The starting design is a nanobody (VHH) directed at the nitrogen fixation protein NifHD from Thermodesulfobacteriales.

Target sequence, possibly a single domain: MSKLCEIMAIVRPNKMLATKKALAEIGLPSFTAFPCFGRGRQAGRVGEISYPISPEVIEKAKDMGPTFIPKRIILAVVPEAMVEKVVQTIIKVNQTGQHGDGKIFVLPVEESYRVRTGEKNLEALF

Starting nanobody: DVQLQASGGGSVQAGGSLRLSCVASQNLSRFFAMGWYRQVPGSQRERVALIYGDGPDYAGSVEGRFTISRDNAKNSIYLQMNNLKPEDSAVYYCRAIGYRDYWGQGTQVTVSS

In silico complex, binder last:
């Protein structure tokens, strides 16, 4: 039985068009993308400060909060054998070498179902 | 656009062999997966064999008897079917799975008792 994995990639919004094109070029049949917000190394906040500061400064800084940067999440479920190809494709398009390039998580998928037909696992993907 | 041409079907006795061919009009590297499905009248198409990643993925009913292979230089995939059984009788379709989903016209395989 082929193992399935979910690829969760968090990428810059301005890289989505290039990412979509690159995934199409390797033939990835489908994926879901949606907006989110993330905190990266560019964001600082008072809660990360390790030295004493006055309560007044703490209260004021709470209103300023950490800066969350718009990102896009890409979700795709693929057979394990295809994970490396998809991951490297996403890295190649999104890598600039700067903070905020994103992260990719690979998660096991125990079962997948197609809602329309009840098909399972590999059949549900294709 | 992409066209798939399947061939090699026919009639054989149980225990016999057939080799199916599918030629794509474009380079196979643009597809995520390629392979063969089959359909018996009154049923949905079912997967027989797919190539993706490091190699083939077979339906349990054909594993050990069928072999899928790919020739990128000829834009072709093949299905070697050995030790054929009457339940293998069906229309066989090649499929290319990519950004779009492409199907060949099908080729009939009939296996007699």
């Amino acid at each position: 039985m082929s193992k399935l994995c979910e690829i969760m990639a968090i990428v810059r919004p301005n890289k989505m068009l290039a990412t979509k094109k690159a995934l199409a070029e390797i033939g990835l049949p489908s994926f879901t993308a949606f907006p989110c917000f993330g905190r990266g190394r560019q964001a600082g906040r008072v809660g990360e400060i390790s030295y004493p500061i006055s309560p007044e400064v703490i209260e004021k800084a709470k209103d300023m909060g950490p800066t969350f940067i718009p990102k896009r999440i890409i979700l795709a479920v693929v057979p394990e054998a295809m994970v490396e190809k998809v991951v490297q494709t996403i890295i190649k398009v999104n890598q600039t070498g700067q903070h905020g390039d994103g992260k990719i998580f690979v998660l096991p998928v125990e079962e997948s179902y197609r809602v329309r037909t009840g098909e399972k696992n590999l059949e549900a993907l294709f | 656009d992409v066209q798939l041409q399947a061939s090699g079907g026919g009639s054989v006795q149980a225990g016999g062999s057939l080799r199916l061919s599918c030629v794509a009009s474009q380079n196979l590297s643009r597809f995520f997966a390629m392979g063969w499905y089959r359909q018996v009248p009154g049923s949905q198409r079912e997967r027989v064999a797919l190539i993706y990643g490091d190699g083939p993925d077979y339906a349990g009913s054909v594993e050990g008897r069928f072999t899928i292979s790919r020739d990128n230089a000829k834009n072709s995939i093949y299905l070697q079917m050995n030790n054929l059984k009457p339940e293998d009788s069906a229309v066989y379709y090649c499929r290319a799975i990519g950004y779009r989903d492409y199907w060949g016209q099908g080729t009939q395989v009939t296996v007699s008792s």

Residues are numbered sequentially along each chain, without an antibody numbering scheme. Nothing here has been measured: every structure and every effect on binding is a prediction.

The binder's F32, in CDR1, nestles among target residues G27, L28, P29, V78, M82, V86 and F126. In CDR2, Y52 lies against the target's P79, A81, M82, L122 and F126, and both Y52 and D57 hydrogen-bond to target S2. Binder residues L50, R95 and I97 also gather around target F126, while binder Y99 rests on target A24. From the framework, R47 meets target L122 and forms a salt bridge with target E123. Each step mutates the template, meaning the best binder so far.

Is complex formation favoured or disfavoured by Y52→T?

It is strongly disfavoured in the prediction. The tyrosine spans a largely nonpolar patch and hydrogen-bonds to target S2, whereas the threonine variant cannot be placed reliably on the target. Threonine keeps a hydroxyl but is probably too short to cover the same surface.

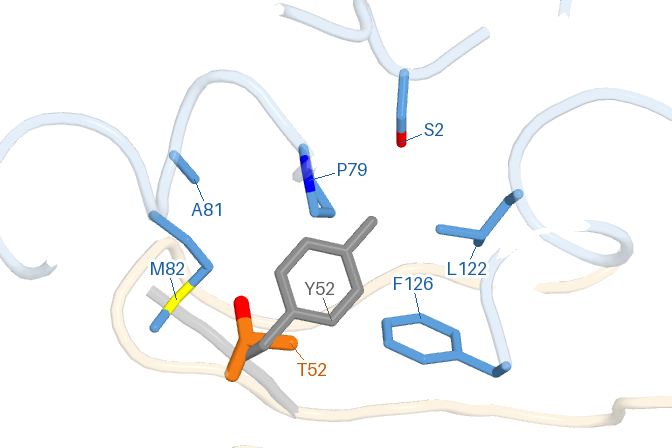
Y52→T laid onto the template's pose, with the old side chain gray, the new one orange, and target S2, P79, A81, M82, L122 and F126 blue. Here and below, any dashes link polar atoms that lie close in one sampled model; a bond that most other predictions lack is treated as absent in the text.

Does R95→F/G98→S damage binding?

It does; predicted binding suffers badly. In the template's CDR3, R95 leans on target F126 and G98 grazes the target loop from G27 to P29. The variant has no dependable pose, and this step cannot divide the blame between its mutations.

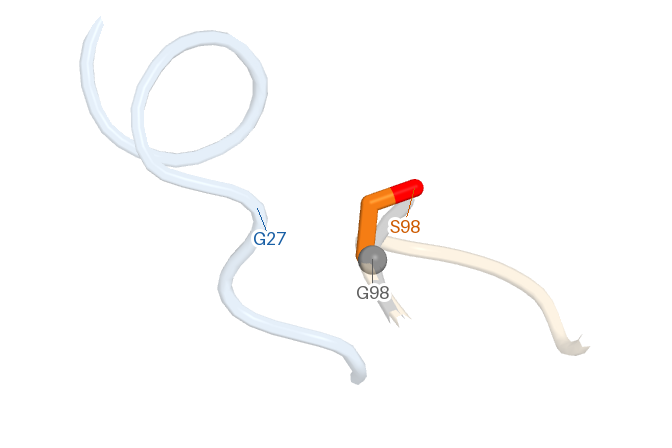
G98→S laid onto the template's pose, beside target G27.

In what direction, if any, would G98→P move binding?

Sharply downward, by prediction. Glycine only brushes target G27, L28 and P29, yet with proline no convincing complex emerges. Proline restricts the backbone and lacks an amide hydrogen, so it may prevent CDR3 from taking the shape it needs.

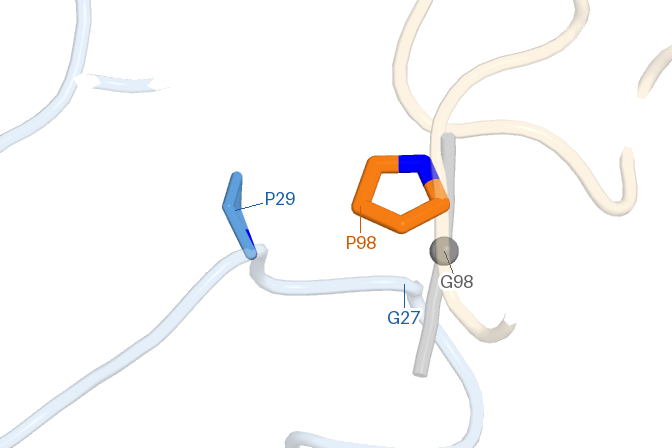
G98→P with target G27 and P29.

What happens to binding in the S29→G variant?

It is expected to stay put, and the template is unchanged. Serine and glycine alike make only glancing contact with target E25, suggesting that this CDR1 side chain contributes little.

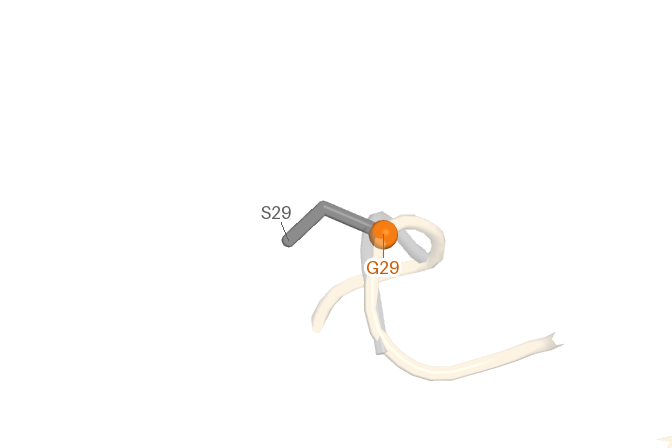
S29→G, with no target residue near enough to draw.

Which binds more strongly, F32→Q/G53→P or the template?

The template, by a wide predicted margin. Its F32 fills the hydrophobic site around target L28, V78 and M82, and its G53, in CDR2, skims target A81 and M82. The variant finds no reliable placement. Polar glutamine may suit that site poorly, proline may distort CDR2, or both.

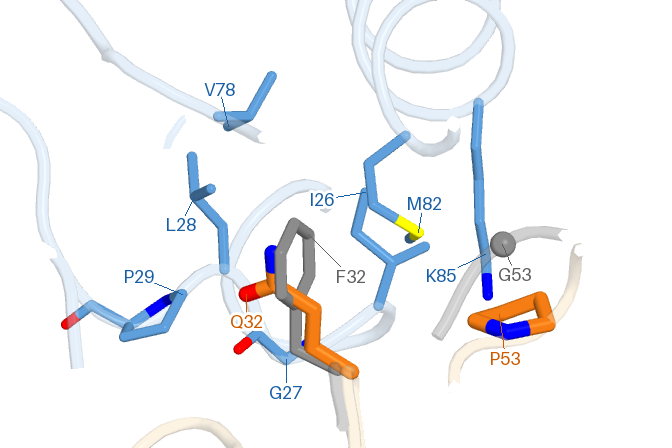
F32→Q/G53→P laid onto the template's pose, among target I26, G27, L28, P29, V78, M82 and K85.

Does R95→Y favour or disfavour complex formation?

Neither; computed binding is about the same, so the template stays. The nanobody sits differently, however: arginine lies against target F126, while tyrosine just reaches target A81. A similar outcome therefore does not show that tyrosine can do arginine's job.

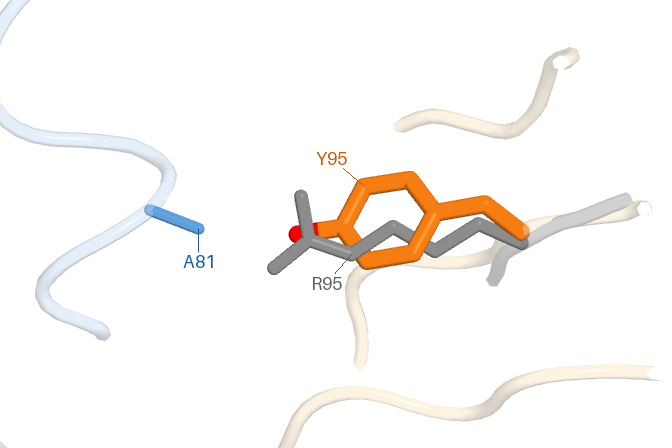
R95→Y near target A81, with the old binder laid onto the new pose.

Is binding harmed by S29→I/Y52→L?

Yes, severely, according to the prediction. The template's S29 hardly meets target E25, but its Y52 is central to the interface, and the variant yields no trustworthy pose. Given the threonine result, losing the tyrosine is the likelier cause, though isoleucine may contribute.

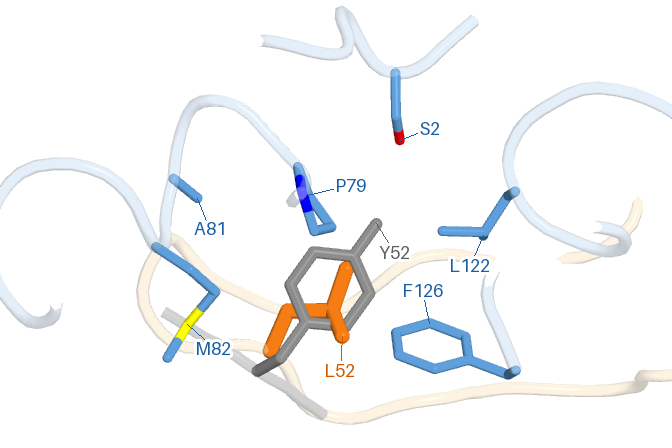
Y52→L laid onto the template's pose, with target S2, P79, A81, M82, L122 and F126.

Which way, if any, does R95→E shift binding?

Far downward, as modelled. Arginine rests on target F126, while the glutamate variant cannot be positioned with confidence. A shorter, negative side chain plausibly makes a poor neighbour for that aromatic ring.

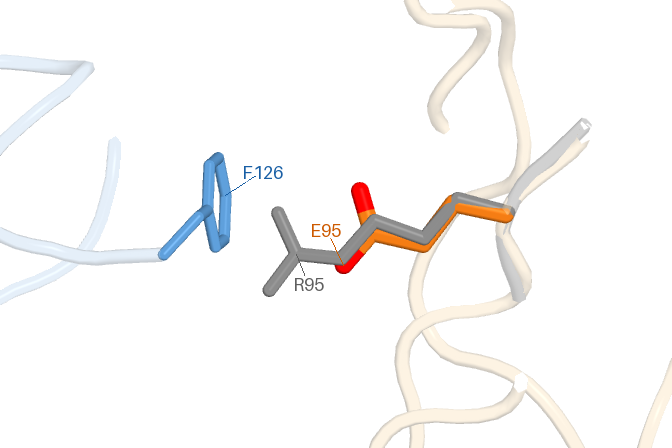
R95→E laid onto the template's pose, beside target F126.

What becomes of binding with G98→S/Y99→A?

It is predicted to go up, and this variant becomes the template. Serine settles against target G27, which glycine only grazed. Alanine gives up the tyrosine's contact with target A24 and lightly touches G27, L28 and P29 instead, so CDR3 may fit this target loop better. Neither mutation earns the credit alone, but serine's acceptance here casts suspicion on R95→F in the earlier pair.

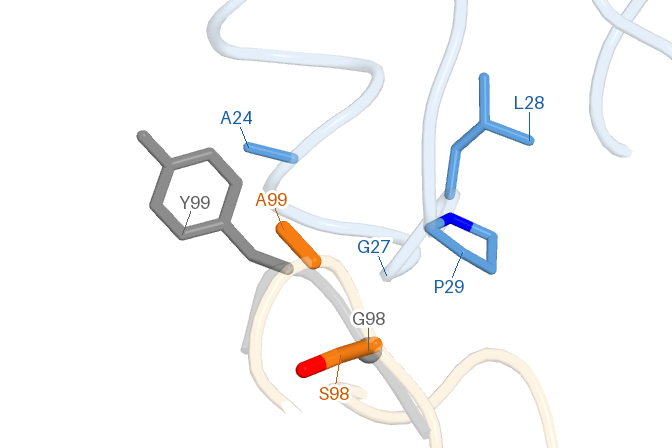
G98→S/Y99→A with target A24, G27, L28 and P29.

How does P56→T rank against this template?

They look equivalent in the prediction, so the mutation is not kept. Proline at this CDR2 position has no lasting target contact, and threonine only brushes target S2. Binder L50 and D57 gain contact with target L122, without evident benefit.

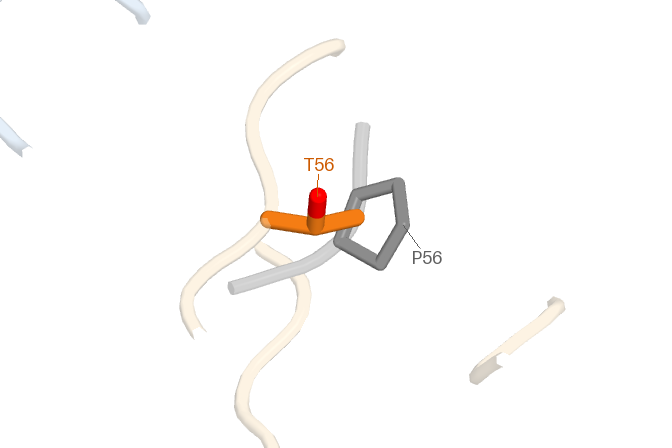
P56→T, with no target residue close enough to show.

Is complex formation favoured or disfavoured by G53→E/D54→S?

Favoured, as computed, and both mutations are carried forward. Where glycine skimmed target A81 and M82, glutamate lies along target K85 and forms a salt bridge with it. D54 had no steady partner, whereas serine touches target A81 and hydrogen-bonds to its backbone. Together these gains seem to outweigh the losses: binder Y52 gives up its hydrogen bond to target S2 and its contact with A81, and binder I97 leaves target P29.

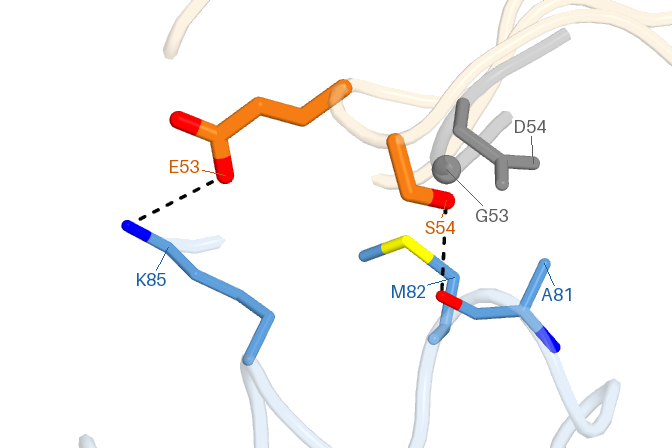
G53→E/D54→S with target A81, M82 and K85.

Does R30→K/Y52→M hurt binding?

It does; modelled binding falls steeply. At CDR1 position 30, either side chain only skirts target E25 and G27. Methionine keeps the tyrosine's contacts with target P79 and M82 but misses F126. Despite some new contacts elsewhere, binder F32 loses target V86 and binder S54 loses its hydrogen bond. This fits a need for the aromatic ring at 52, although the lysine's effect is not isolated.

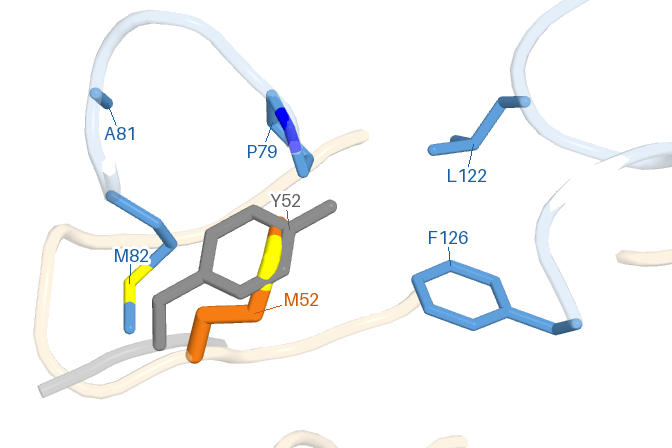
Y52→M with target P79, A81, M82, L122 and F126.

In what direction, if any, would F32→Q/I97→V take binding?

A long way down, in the prediction, with no credible pose remaining. Glutamine again replaces the ring in the target's hydrophobic site, and valine shortens a CDR3 side chain that rests on target F126. Both variants carrying F32→Q fare very poorly, which implicates it without proving it responsible.

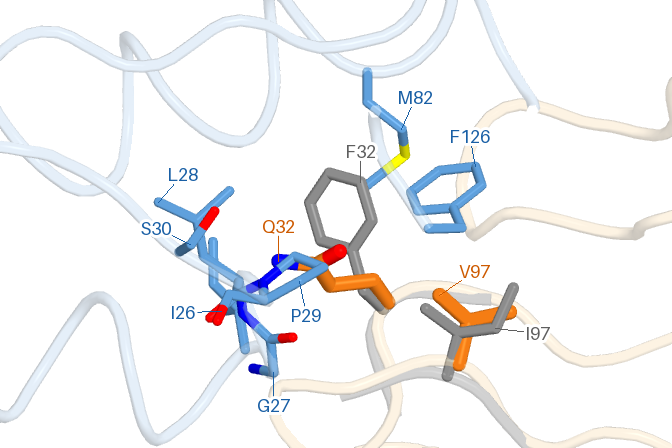
F32→Q/I97→V laid onto the template's pose, with target I26, G27, L28, P29, S30, M82 and F126.

What happens to binding when P56→T is made in the current template?

It is expected to rise, and the mutation joins the template. Neither proline nor threonine holds a steady target contact, so the effect appears indirect. Binder L50 gains target L122, and binder D57 meets target S2 and hydrogen-bonds to its backbone, while binder S54 sits less snugly against target A81. Replacing proline may let CDR2 adjust in a way that pays off only with E53 and S54 present.

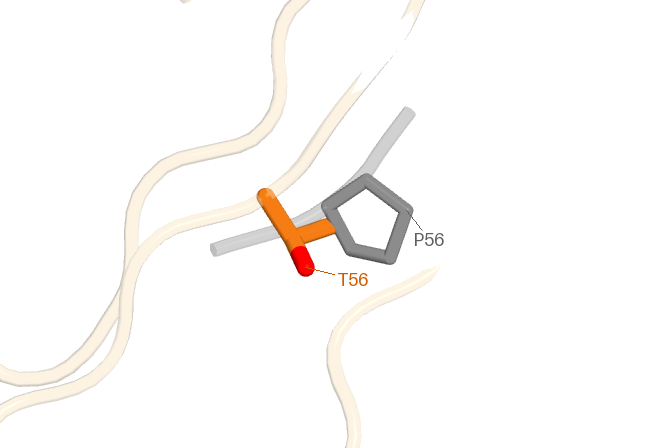
P56→T, with no target residue within drawing distance.

Which is the stronger binder, R95→P/S98→N or the template?

The template is predicted to be far stronger. Proline loses the arginine's contact with target F126, and asparagine merely grazes target G27 and P29, where serine sat firmly against G27. Added contact between binder R47 and target E123 apparently cannot make up for a loosened CDR3.

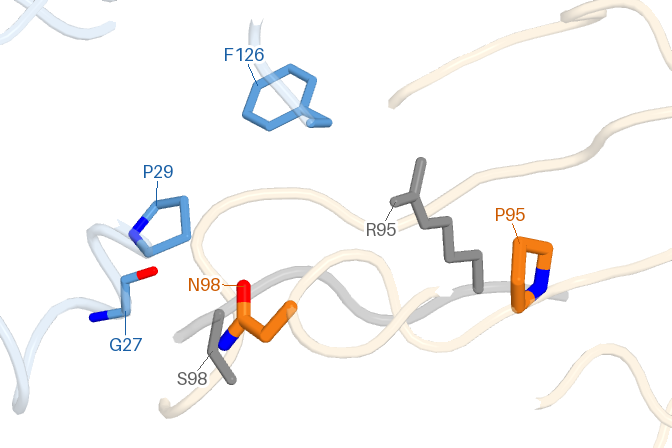
R95→P/S98→N with target G27, P29 and F126.

Is binding damaged by R95→H/I97→K?

It is; predicted binding weakens, and the template stands. Histidine loses target F126, while lysine keeps the isoleucine's contacts with target P29 and F126 but brings a charge to a nonpolar surface. Binder L50 also loses target L122, although binder A33 and E53 gain target F126 and M82, respectively. Either mutation could account for the decline.

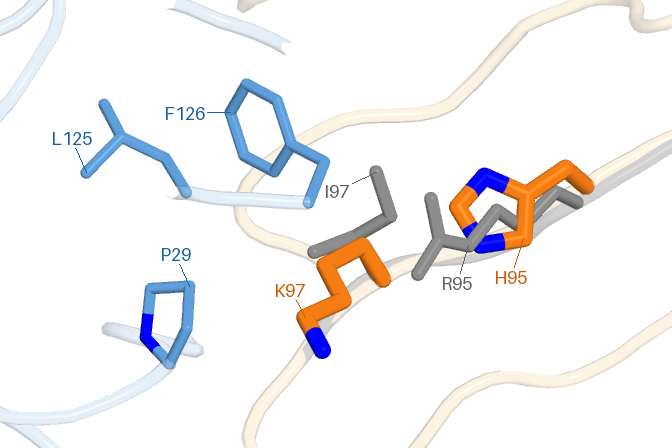
R95→H/I97→K with target P29, L125 and F126.

Which design comes out best overall?

It is the one carrying G53→E/D54→S/P56→T/G98→S/Y99→A, which has a confidently modelled interface and is predicted to bind far better than the start.

Its sequence: DVQLQASGGGSVQAGGSLRLSCVASQNLSRFFAMGWYRQVPGSQRERVALIYESGTDYAGSVEGRFTISRDNAKNSIYLQMNNLKPEDSAVYYCRAISARDYWGQGTQVTVSS

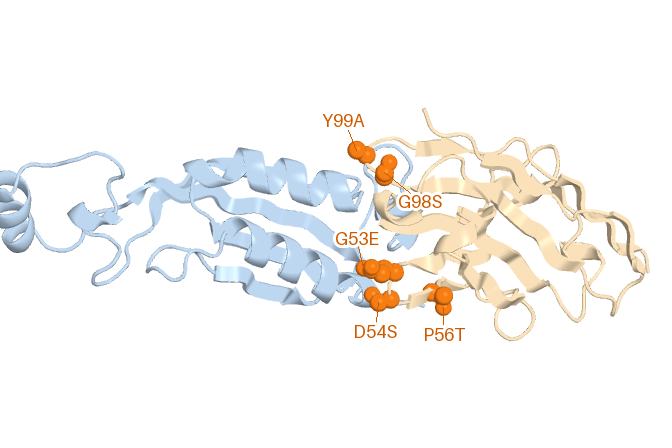
The whole final complex, with the target pale blue, the binder pale orange, and side chains that differ from the start as orange spheres.

What does this target want from a binder?

The predictions favour an aromatic core, with F32 in the hydrophobic site around target L28, V78 and M82, and Y52 across target P79, M82 and F126. Nonpolar L50 and I97 and the long side chain of R95 complete the binder's hold on target F126.

Around that core, they favour complementary charges, with R47 facing target E123 and E53 facing target K85, and hydrogen bonds from binder S54 and D57 to the target backbone at A81 and S2. Small residues at binder positions 98 and 99 suit the target's G27 loop as a pair, and threonine at 56 helps once E53 and S54 are in place.

They argue against non-aromatic replacements for Y52, glutamate at 95 and proline at 98. On the weaker evidence of paired mutations, they also discourage glutamine at 32 and phenylalanine, proline or histidine at 95.